Engineer: A tryptophan sits in a loop at this site, with other aromatic side chains and many charged ones around it. The target is a bacterial very short patch repair endonuclease: MADIFSKEKRHEIMSRIRNKDTKIEIKVRNWLFHHGIRYRKNYEKVTGKPDIVITKYKIAIFVHGCFWHAHENCKLCRFPKTQVEFWKEKLERNKERDIRIIQDLTKDGWNVFVLWECQVENNFDETMNSLLENILKIKAEHEKT

The starting design is a 77-residue minibinder: MSVAEIIYELAEQGNKNAQRLINFYMRSGNPEIADLLARALFGNDPREAYEKLLEIARELGDEDAIEVLRLLWEERQ

Computed backbone of the complex, before any changes:
């Protein structure tokens, strides 16, 4: 009985909580677009489903929420006020998964970049200019071959 | 299975708005959040639940939560 009703609730919740792009993702993608970078968003064909992919140069960009991805020494990633042991285990699992994804992508020849929420919000111009410089270096090296 | 548990599953699957709702719940330390979300999504009179959730998010200064809650309200309409 409970499982049947859970399916109906699950469907309604899924339809109401859509996985829409966050403001920081949109801000990052718009900046890249206006600086002449072509990309694919939310690319599921690549390990870890990076938020932004430049397939030609094997560039994978993750835009990480600081809390969910357990950003080290970050003001936005404070320990939970409640259910500490429960959430600590979940956040540690997320951190381990992120490490494995980056390792796998790197082994497959991907250039992986992580943009943290706090960087995008508090140091946007510096963060994006550094990212662009790296993208252009990779592009130049690729085009020599 | 509670509403919070279903939202957590969505967050694990990569749903960023679900991740933001879980962050809101955990930052608030308010045990009423799960019930308020259930009332906002399924209740016969959801406005009070949405307004209480928004009030909590504003007190925290949680702009991500404010955005997601407003999107949930718009989808309900």

Analyst: Every structure and binding change here is a computational prediction, not an observation.

Engineer: Binder K16 forms salt bridges with target E25 and D51 and hydrogen bonds with N19 and V63. Is K16E predicted to reduce binding?

Analyst: Yes, it reduces it, and the mutant cannot be placed reliably. Glutamate probably repels the acids that lysine attracts.

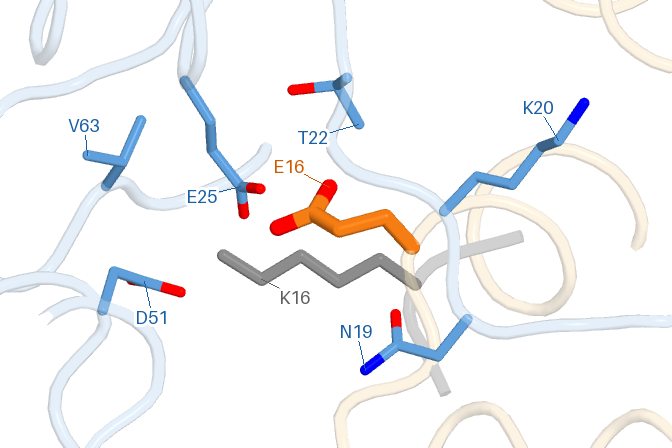
K16E beside target E25, D51 and V63, with the old side chain gray, the new one orange and target residues blue. Only one of the repeated predictions is pictured each time, with dashes for its possible hydrogen bonds; the text goes by what most predictions agree on, which may be fewer bonds.

Engineer: Binder A11 lies against target W68. Is predicted binding better with A11M?

Analyst: No, worse, with an uncertain pose. There may be too little room for methionine.

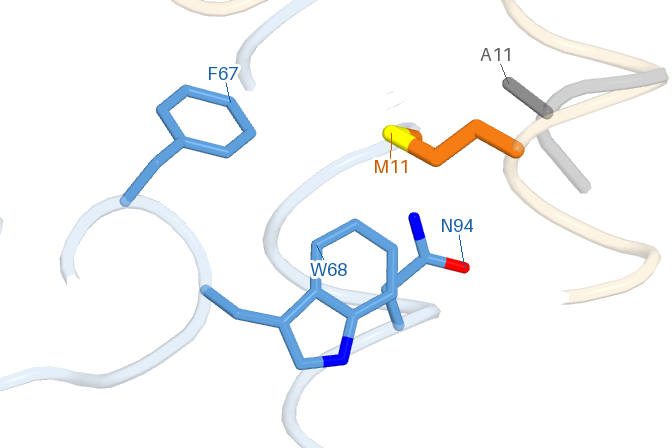
A11M near target F67, W68 and N94.

Engineer: Binder M26 touches target F67, P80 and W87. Is the prediction for M26Y beneficial, detrimental or neutral?

Analyst: Beneficial, so it becomes the working design. Tyrosine meets target P80, Q83 and W87, and its backbone hydrogen-bonds to that of K81. A broad ring probably suits the proline and tryptophan surfaces. Binder E12 also gains a salt bridge with target K90.

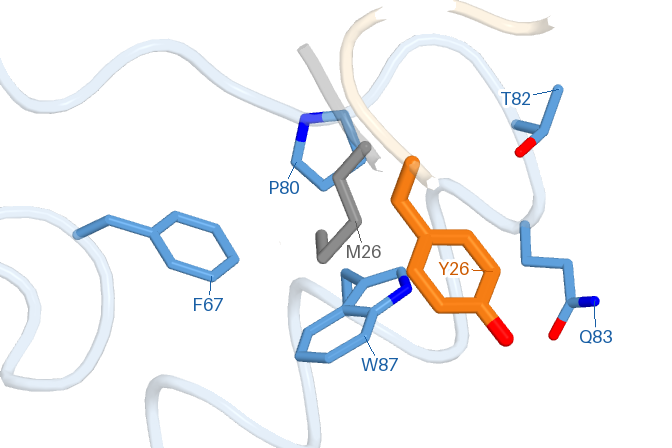
M26Y among target F67, P80, Q83 and W87.

Engineer: With binder Y26 against target P80 and W87, is predicted binding lower or higher after Y26R?

Analyst: Much lower, and no dependable pose emerges. A flexible, charged chain seems a poor substitute for a ring on this largely nonpolar patch.

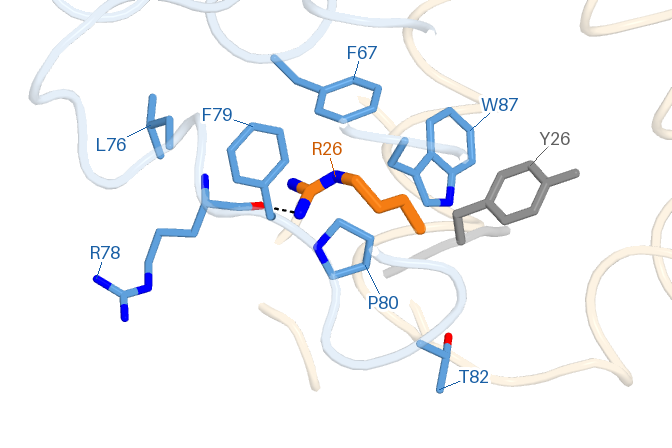
Y26R near target R78, P80 and W87.

Engineer: Binder L72 rests on target I17. Is L72W expected to reduce binding?

Analyst: Yes, and the placement is doubtful. Tryptophan may be too bulky where leucine fits.

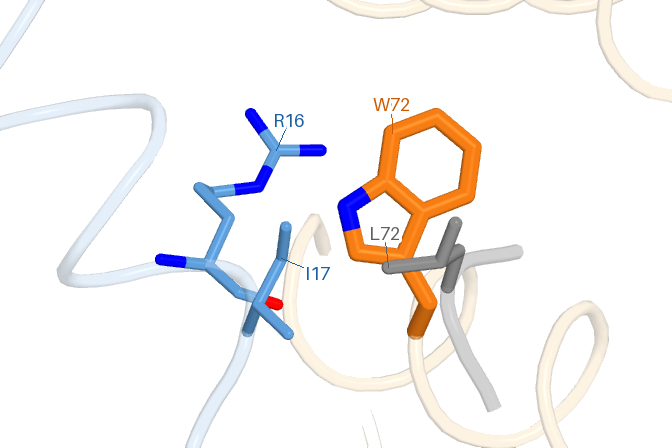
L72W beside target R16 and I17.

Engineer: Binder G29, in a loop, grazes target T82. Does the modelled binder bind better with G29W?

Analyst: No, worse, without a trustworthy pose. The loop may need glycine's flexibility, or the ring may crowd the target.

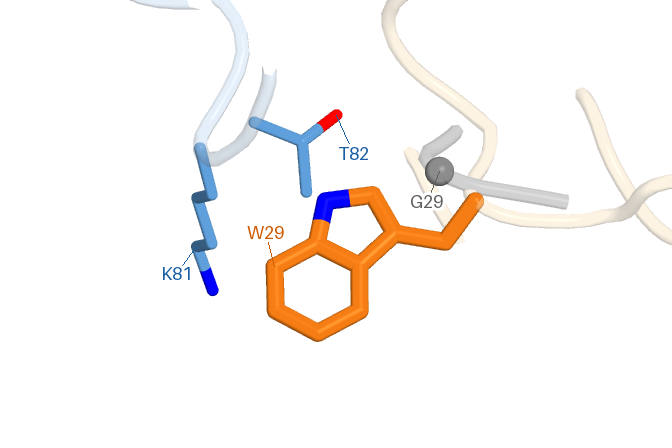
G29W near target K81 and T82.

Engineer: Binder A18 only brushes target I17. Which label does the prediction give A18L?

Analyst: Detrimental. Leucine reaches I17, but the binder shifts, and its I7 and L10 lose that same residue. The added bulk apparently displaces existing packing.

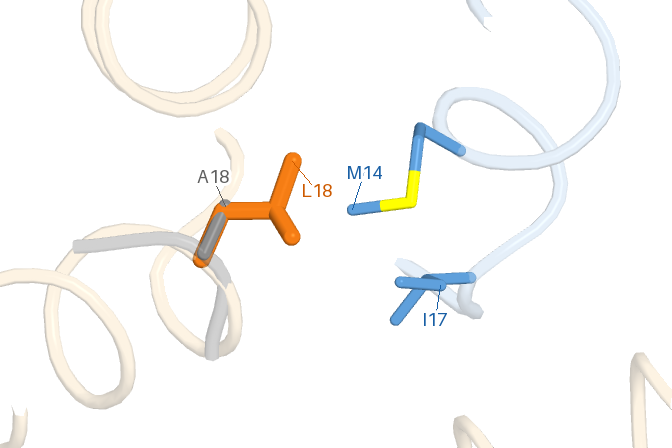
A18L near target M14 and I17.

Engineer: Binder R76 sits close to target R16, another positive charge. Is computed binding lower or higher after R76L?

Analyst: Higher, and the working design is now M26Y+R76L. Leucine hardly reaches R16, so the gain probably comes from relieving repulsion.

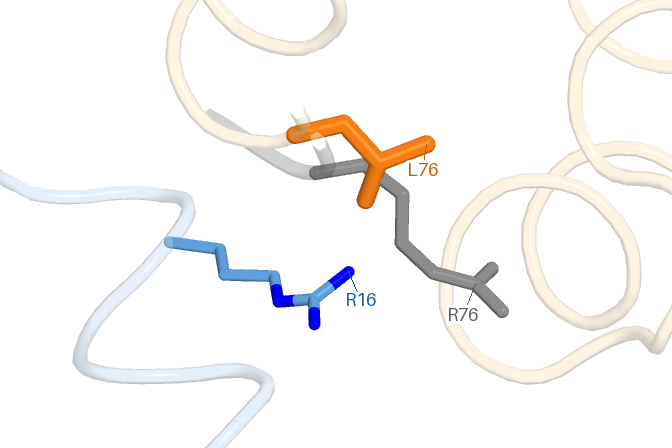
R76L beside target R16.

Engineer: Binder E75 has a salt bridge with target K20. Does E75Q reduce predicted binding?

Analyst: No, binding holds, and the working design keeps E75. Glutamine touches target R16 and hydrogen-bonds to its backbone, perhaps offsetting the lost bridge.

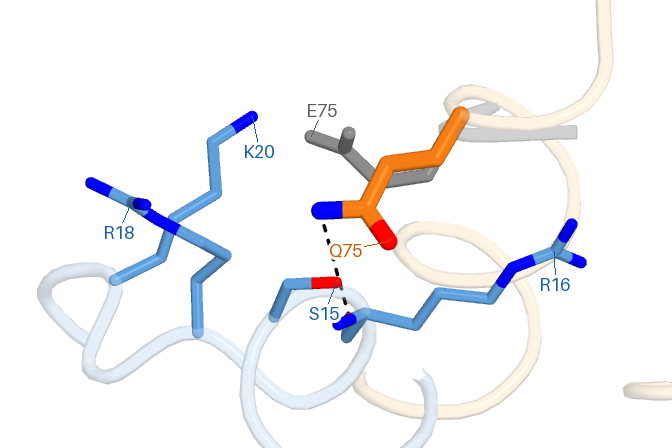
E75Q near target R16, R18 and K20.

Engineer: Binder Y26 contacts target P80, K81, Q83 and W87. Is binding expected to be better with Y26M, restoring the original residue?

Analyst: No, far worse. Methionine touches target W87 and L91 but loses P80, Q83 and the K81 backbone bond. The bridge from binder E12 to target K90 also goes. That supports the idea that tyrosine holds this loop better.

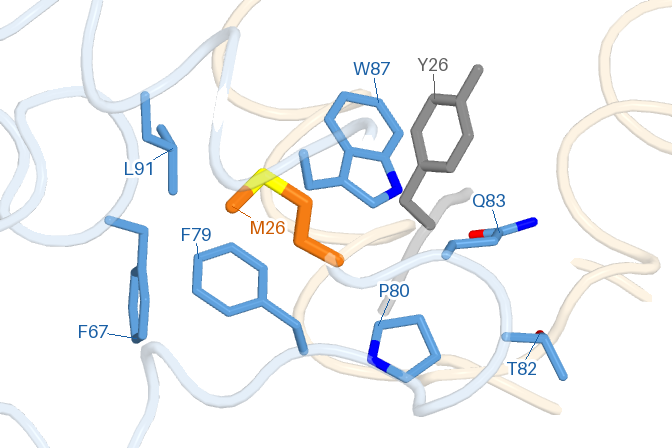
Y26M among target P80, Q83, W87 and L91.

Engineer: Binder I22 leans on target W87. Is I22N predicted to be beneficial, detrimental or neutral?

Analyst: Strongly detrimental. Asparagine still touches W87, so the contacts alone don't explain it. A polar amide is probably costly to bury against an aromatic ring.

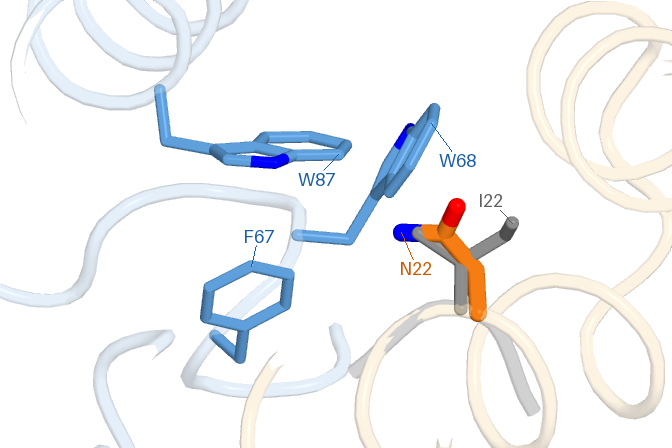
I22N near target F67, W68 and W87.

Engineer: Binder E67 touches target K23 and hydrogen-bonds to its backbone. Is modelled binding lower or higher after E67Q?

Analyst: Lower. Glutamine keeps the contact but loses the bond. A carboxylate is likely the better acceptor here, and its charge suits a nearby lysine.

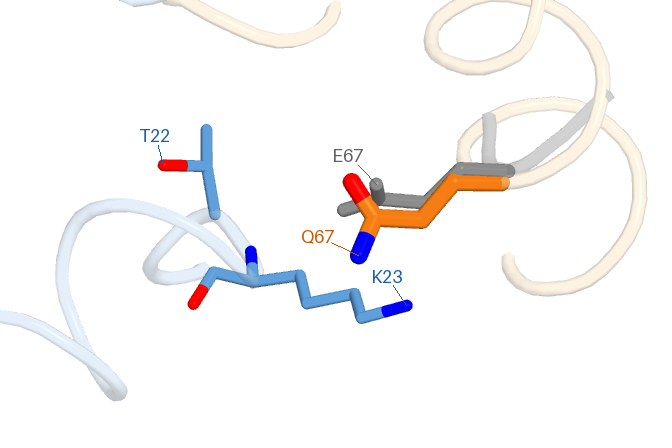
E67Q beside target T22 and K23.

Engineer: Back to binder K16, paired with target E25 and D51. Is K16P predicted to reduce binding?

Analyst: Yes, sharply. Proline keeps only the contact with target T22, losing the salt bridges and hydrogen bonds. Together with K16E, this suggests the long, positive side chain is an anchor.

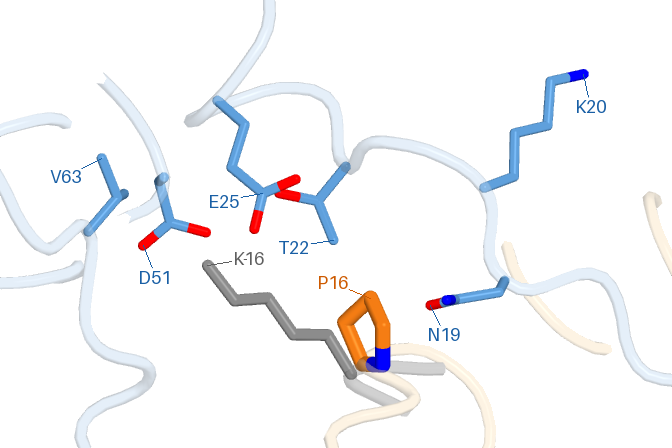
K16P near target T22, E25, D51 and V63.

Engineer: Binder I6 sits against target R10 and I13. Is predicted binding better with I6Y?

Analyst: No, worse. Tyrosine keeps those contacts and adds hydrogen bonds to target D3 and R10. However, binder L41 loses target I13, F42 loses target F5, and R20 loses its bridge to target E117. The larger ring may unsettle the wider fit.

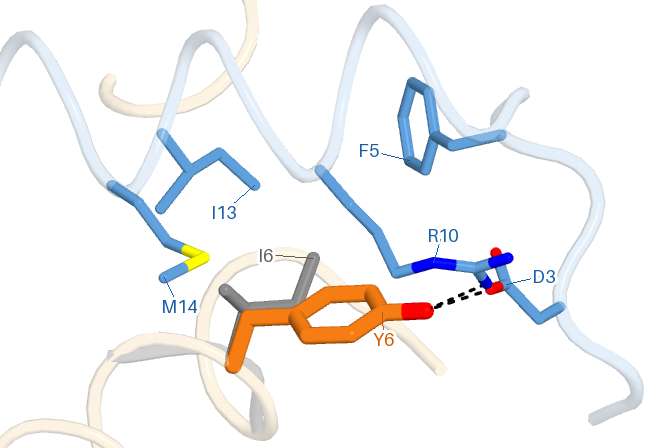
I6Y near target D3, F5, R10 and I13.

Engineer: Binder E67 still bonds to the backbone of target K23. What is the predicted label for E67Y?

Analyst: Detrimental. Tyrosine touches target T22 and K23 but, like glutamine, gives up the bond and the charge. Extra surface apparently cannot replace them.

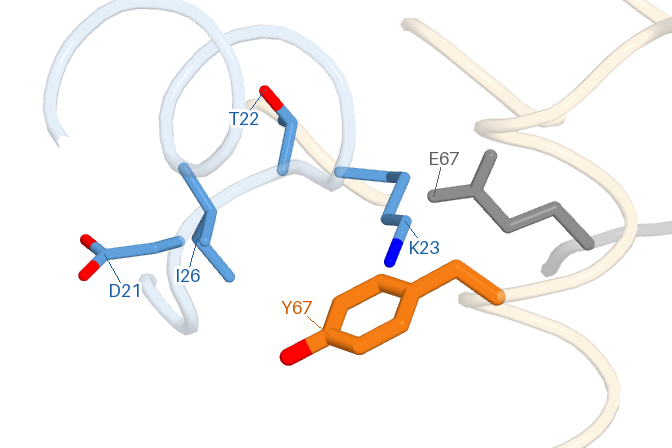
E67Y beside target T22 and K23.

Engineer: Binder N17 hydrogen-bonds to the backbone of target K20. Is expected binding lower or higher after N17D?

Analyst: Far lower. Aspartate loses that bond and just skims target T22, while binder K16 loses its bond to target V63. Asparagine probably donates a hydrogen bond here, which aspartate's side chain cannot do.

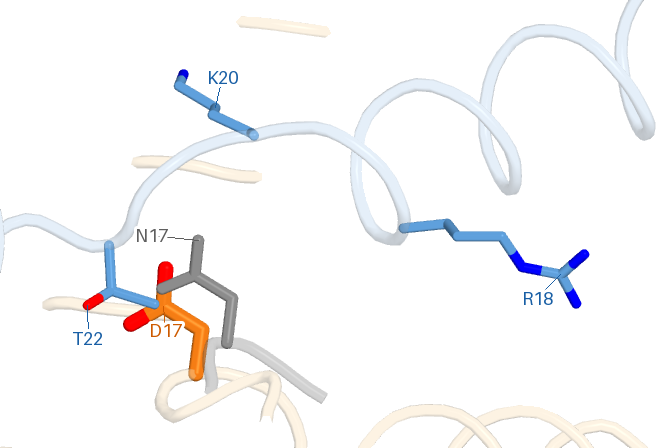
N17D near target R18, K20 and T22.

Engineer: Binder R27 lies against target R78, with their positive charges close together. Does R27Q reduce computed binding?

Analyst: No, binding holds, and the edit is not kept. Glutamine retains the contact and bonds to the backbones of target R78 and F79. Removing the charge and adding these bonds seems insufficient for a gain.

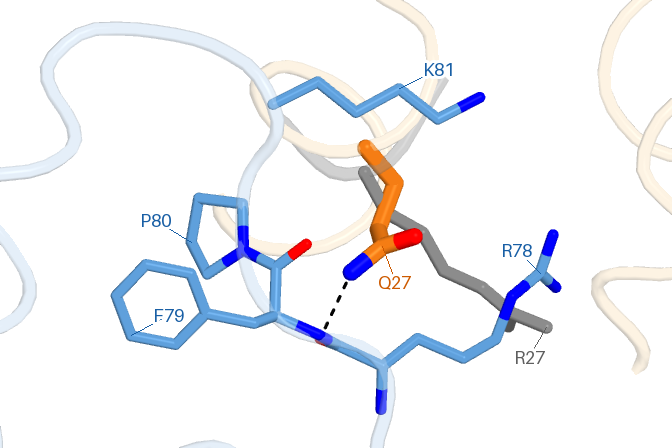
R27Q beside target R78, F79 and K81.

Engineer: So binder R27 still faces target R78. Is the binder predicted to bind better with R27F?

Analyst: Yes, better, and the edit joins the working design. Phenylalanine lies against target R78 and K81, and binder I22 gains contact with target F67. Since glutamine also removes the charge, the ring probably supplies the benefit, through packing and perhaps cation–π attraction.

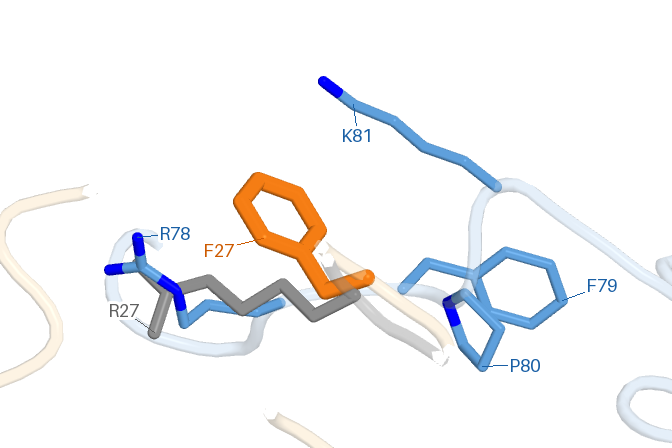
R27F beside target R78, P80 and K81.

Engineer: Which design comes out best overall?

Analyst: M26Y+R27F+R76L, which has a confidently modelled interface and is predicted to bind far better than the start. Its sequence is: MSVAEIIYELAEQGNKNAQRLINFYYFSGNPEIADLLARALFGNDPREAYEKLLEIARELGDEDAIEVLRLLWEELQ

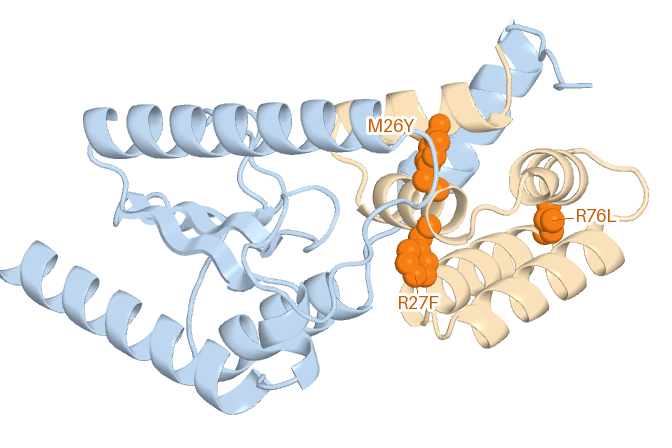
The final complex, with the target pale blue, the binder pale orange and side chains changed from the start as orange spheres.

Engineer: What does this target want from a binder?

Analyst: The predictions favor nonpolar and aromatic side chains around the target's W87 and its loop from R78 to Q83. On the binder, that means isoleucine at 22, tyrosine at 26 and phenylalanine at 27.

They also favor precise polar partners: binder K16 for target E25 and D51, binder N17 for the target's K20 backbone, and binder E67 for its K23 backbone. Binder position 75 tolerates glutamine, and position 76 does better with leucine than with arginine facing target R16.

They argue against extra bulk at binder I6, A11, A18, G29 and L72, against the polar or charged replacements at 22 and 26, and against trading the polar anchors away, even for additional contact.